The surface that this antibody Fv covered on an HTH domain-containing protein from Pediococcus was mostly helical, with aromatic and aliphatic side chains lying among charged and polar ones. Nothing described here was measured: every structure and every outcome is a computed prediction.

Target sequence: MYKTDLLEKNQQNLFKILEILYLDGNPVTKQSLTKKLKISPATLKRYLEDLNEDVQPLVDENKVEIKIEANTASFKNTQKLCT

Starting design: VH: DVQLQESGPSLVKPSQTLSLTCSVTGDSSGLLLWSWIRKFPGNRLEYMGYVFINGNTYYNPSLKSRISITRDTSKNQYYLDLNSVTTEDTATYYCANIFSGYWGQGTLVTVSA VL: DIVLTQSPATLSVTPGNSVSLSCRASQSVDTDLHWYQQKSHESPRLLIKYASTLVSGIPSRFSGSGSGTDFTLSINSVETEDFGMYFCQQSDNFPPTFGGGTKLEIK

The prefixes H: and L: mark the binder's heavy and light chains, and unprefixed residues belong to the target. Numbering runs sequentially along each chain. Each round was compared with the parent sequence, the best design up to that point.

The first round combined H:L32M + H:Y58L + H:F99I. H:L32, in CDR-H1, touched V55 and F75 and made a backbone hydrogen bond to Y22. H:Y58, in CDR-H2, lay along E8, Q11 and Q12, while H:F99, in CDR-H3, rested against F15, L18, E19 and Y22. The set was predicted to be neutral and was dropped. Methionine added L18 and L58, leucine kept the tyrosine's neighbours, and isoleucine added L23. Hydrogen bonds to Y22 and Q12 disappeared, perhaps offsetting the extra packing.

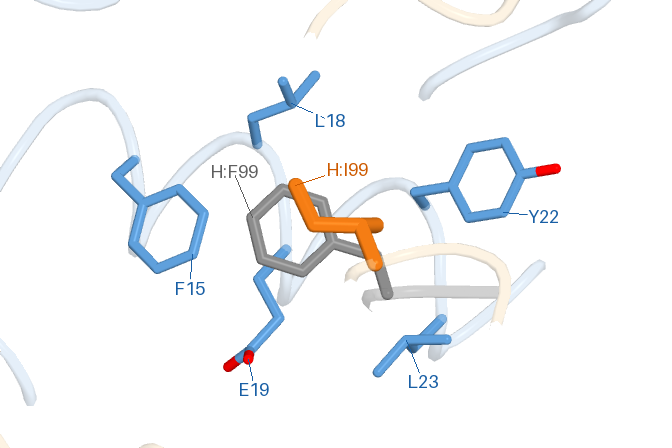
H:F99I beside F15, L18, E19, Y22 and L23, with the old side chain gray, the new one orange and target residues blue. Each close-up shows one of several predicted models, with close polar atoms joined by dashes; a bond that most other predictions lack is treated as absent in the text.

Round two, H:L32F + H:Y58Q + L:P96F, revisited two of those sites and included a CDR-L3 proline that touched F15. The modelled interface was no better or worse, and the parent sequence stayed. H:F32 spread across L18, Y22, V55, L58, V64 and F75, L:F96 still met F15, and H:Q58 retained only Q11. Backbone hydrogen bonds to Y22 were again lost, so gains and losses may have cancelled.

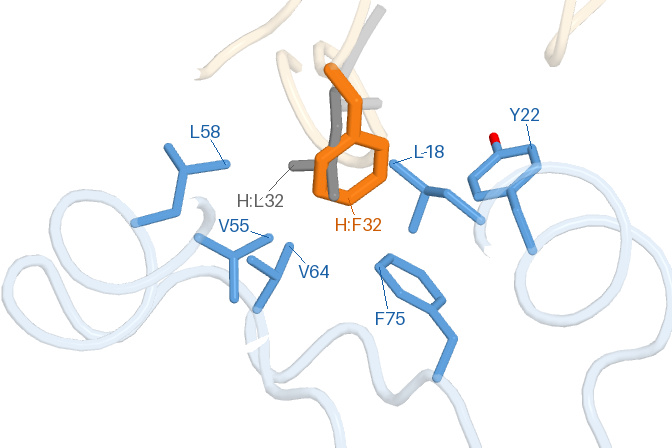
H:L32F among L18, Y22, V55, L58, V64 and F75.

Next came L:Y50T + L:D92K + L:N93T. The CDR-L2 tyrosine lay against L23 and D24; in CDR-L3, the aspartate formed a salt bridge with K16 and the asparagine grazed Q12. By the model, the variant was about as likely to bind, and it was set aside. All three replacements made little or no contact, suggesting that the original interactions were dispensable here.

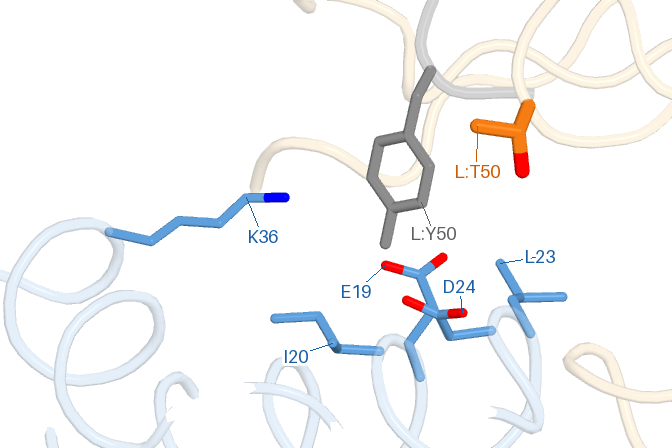
L:Y50T near E19, I20, L23, D24 and K36.

H:Y50R, in round four, replaced a CDR-H2 tyrosine that leaned on F15. It was predicted to be deleterious and was discarded. The model could no longer place the antibody reliably, plausibly because a charged guanidinium group is costly to bury where a ring had been.

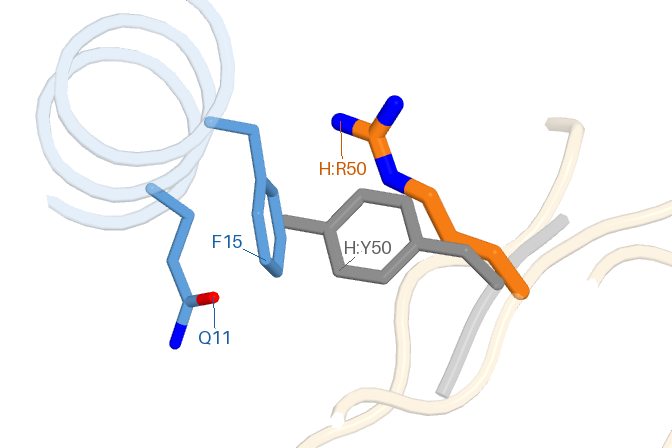
H:Y50R with Q11 and F15.

In round five, L:D32S changed a CDR-L1 aspartate that paired with both K16 and K36. The predicted effect was neutral, leaving the parent sequence in place. Serine made no lasting contact. Salt bridges often contribute little when water competes for them, which may have applied here.

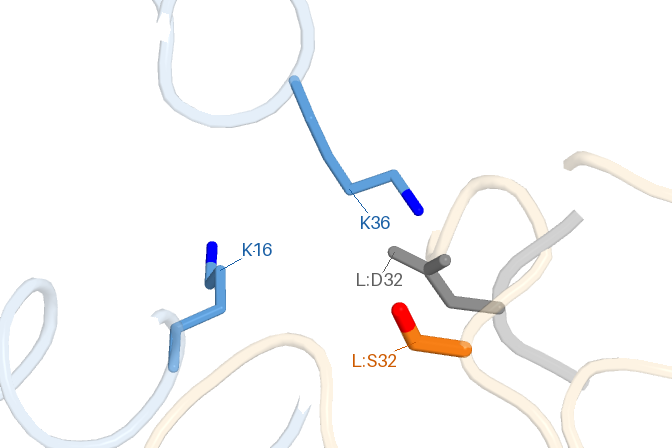
L:D32S with K16 and K36.

Round six tested H:G30D, at a CDR-H1 glycine whose backbone was hydrogen-bonded to Y22. The variant was level with the parent sequence by the score and was not kept. Aspartate preserved that bond, added another to N77 and paired with K80, but H:L31 lost its packing against Y22, possibly cancelling the gain.

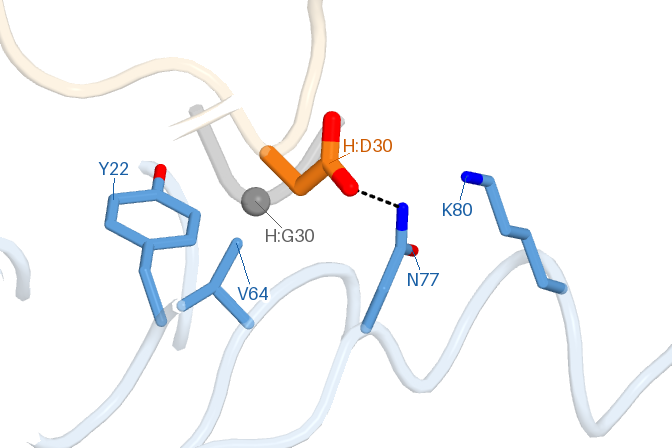
H:G30D near Y22, V64, N77 and K80.

Round seven joined H:Y50R + L:S91A + L:P96N, altering two residues that touched F15 and a CDR-L3 serine hydrogen-bonded to E19. This variant was less likely to bind, by the model, and was rejected. No dependable binding geometry emerged. Since H:Y50R had done the same alone, the light-chain mutations could not be judged.

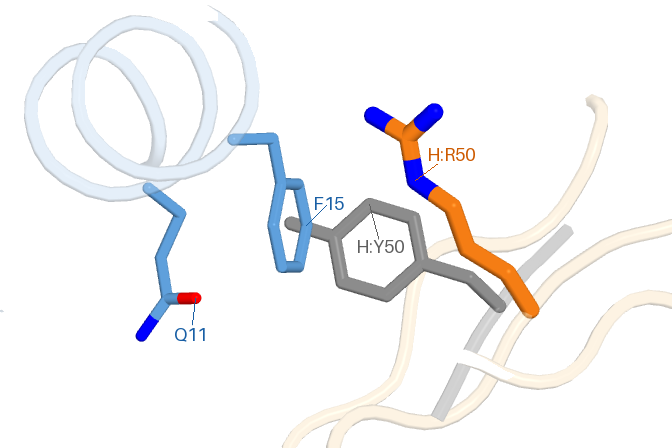
H:Y50R, from the triple variant, with Q11 and F15.

H:F99K followed, at the ring contacting F15, L18, E19 and Y22. The modelled interface deteriorated, and the parent sequence stood. The antibody's placement became uncertain. Isoleucine had been tolerated here in combination, so the likely problem was a charge in a largely hydrophobic site, even with E19 nearby.

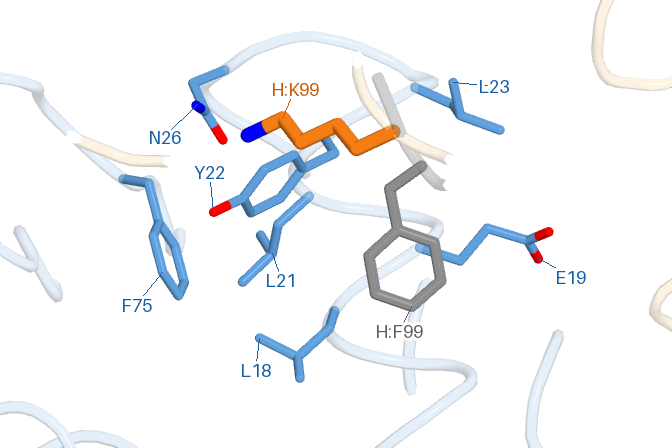
H:F99K, laid onto the earlier design's pose, among L18, E19, L21, Y22, L23, N26 and F75.

Round nine made H:D27Q, at a CDR-H1 aspartate that only brushed Q79. The mutation was predicted to be beneficial and entered the parent sequence. Glutamine lay against K80, while across the interface L:Y50 gained a hydrogen bond to E19 and L:N93 one to Q12. The longer, neutral side chain may have fitted this edge better, although the distant adjustments could also have mattered.

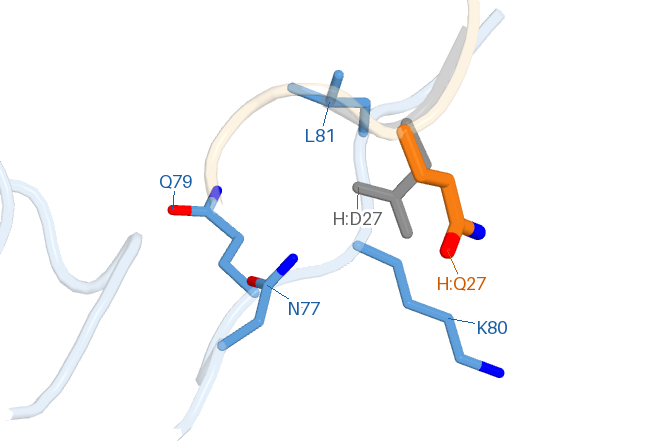
H:D27Q beside N77, Q79, K80 and L81.

Round ten brought H:L32V + H:I53V + L:P96L. In the new parent sequence, H:L32 touched V55 and F75, H:I53 in CDR-H2 touched L58, and L:P96 had no persistent partner. The modelled interface improved, and all three were carried forward. H:V32 met L18 and F75, H:V53 met V55 and L58, and L:L96 reached F15. Compact valines may have settled more closely into the hydrophobic patch while leucine filled space beside F15, but no mutation could be credited individually.

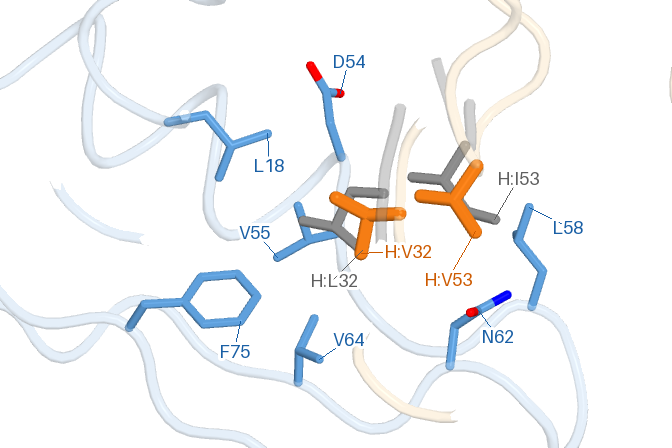
H:L32V and H:I53V among L18, D54, V55, L58, N62, V64 and F75.

H:Y58T, in round eleven, shortened a tyrosine that by then rested only on Q11. The variant was inferior by the score and was abandoned. Threonine hydrogen-bonded to Q11, but the H:T57 backbone bond to that residue vanished, as did the bond from L:N93 to Q12. The neighbouring polar network may have been disturbed.

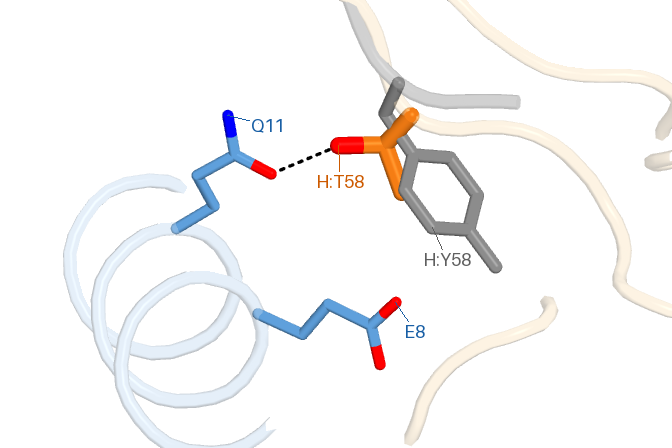
H:Y58T with E8 and Q11.

Round twelve tried H:F52H, at a CDR-H2 ring lying against L18 and D54. The model rated it less likely to bind, so phenylalanine remained. Histidine kept D54 but lost L18, and the H:G30 backbone bond to Y22 also went. A smaller, more polar ring probably covered the leucine poorly.

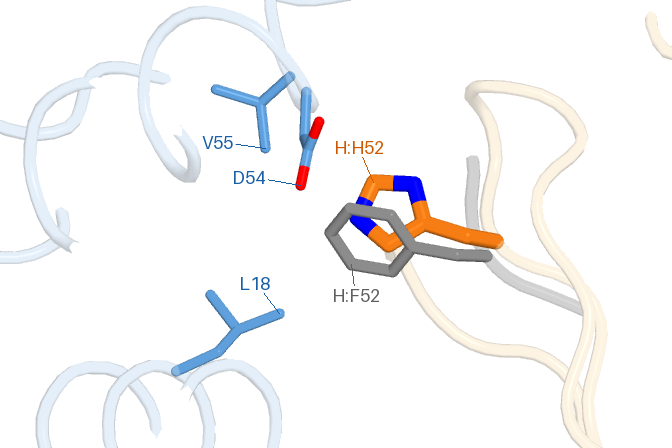
H:F52H near L18, D54 and V55.

With H:S100D, round thirteen changed a CDR-H3 serine in only fleeting contact with Y22. The variant proved superior by the score and became the parent sequence. Aspartate formed a salt bridge with K80, a likely source of the gain. H:G30D had reached the same lysine without benefit, so the placement of the charge apparently mattered.

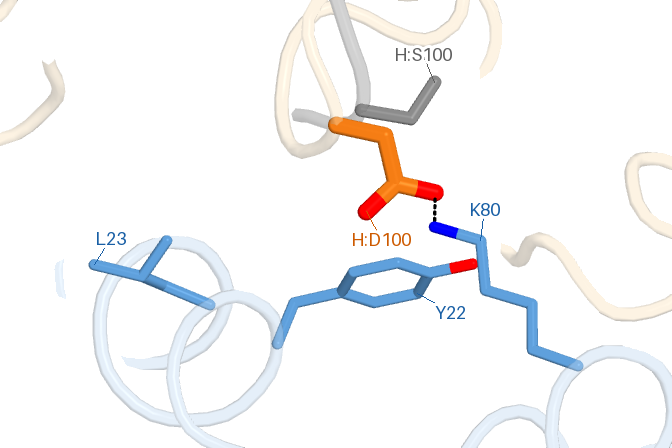
H:S100D near Y22, L23 and K80.

Round fourteen introduced H:N97I, at a CDR-H3 asparagine that scarcely reached Y22. It was predicted to be deleterious and was not retained. Isoleucine found no stable partner, H:I98 left F15, and L:K49 lost its salt bridge with E19. The asparagine may have been supporting the loop's shape.

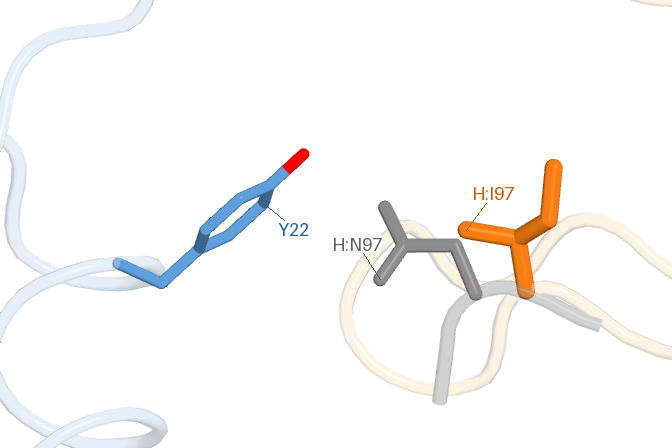
H:N97I with Y22.

In round fifteen, H:Y58M replaced the tyrosine, which now just skimmed E8 and Q11. The modelled interface deteriorated, and the tyrosine stayed. Methionine lay against E8, Q11 and Q12, yet L:K49 lost E19 and L:Y50 lost its bond to the I20 backbone. The local contacts did not explain the decline, particularly as leucine and glutamine had been tolerated here in earlier combinations.

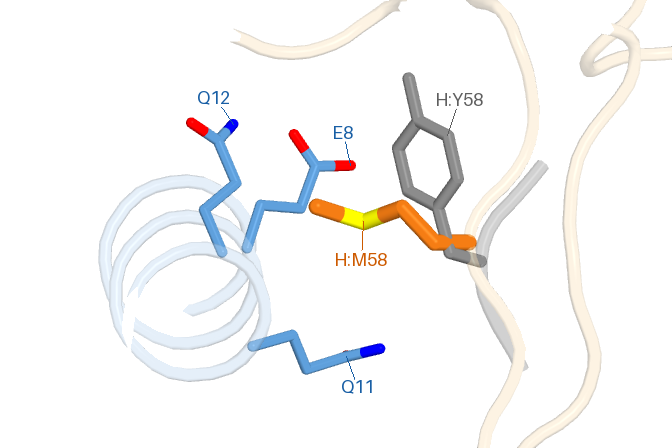
H:Y58M with E8, Q11 and Q12.

The best design was that of round thirteen, carrying H:D27Q + H:L32V + H:I53V + H:S100D + L:P96L. It was far superior to the start by the score, and its interface was predicted with confidence.

Final design: VH: DVQLQESGPSLVKPSQTLSLTCSVTGQSSGLVLWSWIRKFPGNRLEYMGYVFVNGNTYYNPSLKSRISITRDTSKNQYYLDLNSVTTEDTATYYCANIFDGYWGQGTLVTVSA VL: DIVLTQSPATLSVTPGNSVSLSCRASQSVDTDLHWYQQKSHESPRLLIKYASTLVSGIPSRFSGSGSGTDFTLSINSVETEDFGMYFCQQSDNFPLTFGGGTKLEIK

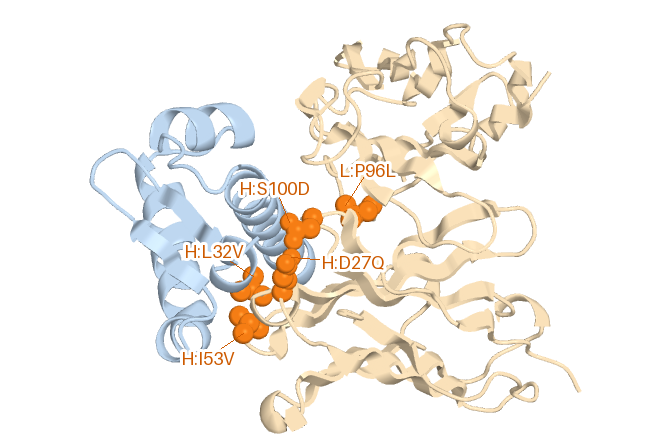
The final complex, with the target pale blue, the binder pale orange and side chains that differ from the start as orange spheres.

Overall, the predictions favored hydrophobic cover over F15, L18 and Y22, supplied chiefly by rings at H:50, H:52 and H:99 and supported by aliphatic residues at H:31, H:33, H:98 and L:96. Toward L58 and F75, they favored valines at H:32 and H:53, as a set with L:L96. At the rim, they favored glutamine at H:27 and aspartate at H:100 beside K80. The best model also surrounded E19 with L:H34, L:K49 and L:S91, though their individual value was not established, while the light-chain salt bridges to K16 and K36 appeared expendable when removed separately. The predictions argued against positive charge at H:50 or H:99, histidine at H:52, isoleucine at H:97, and threonine or methionine at H:58.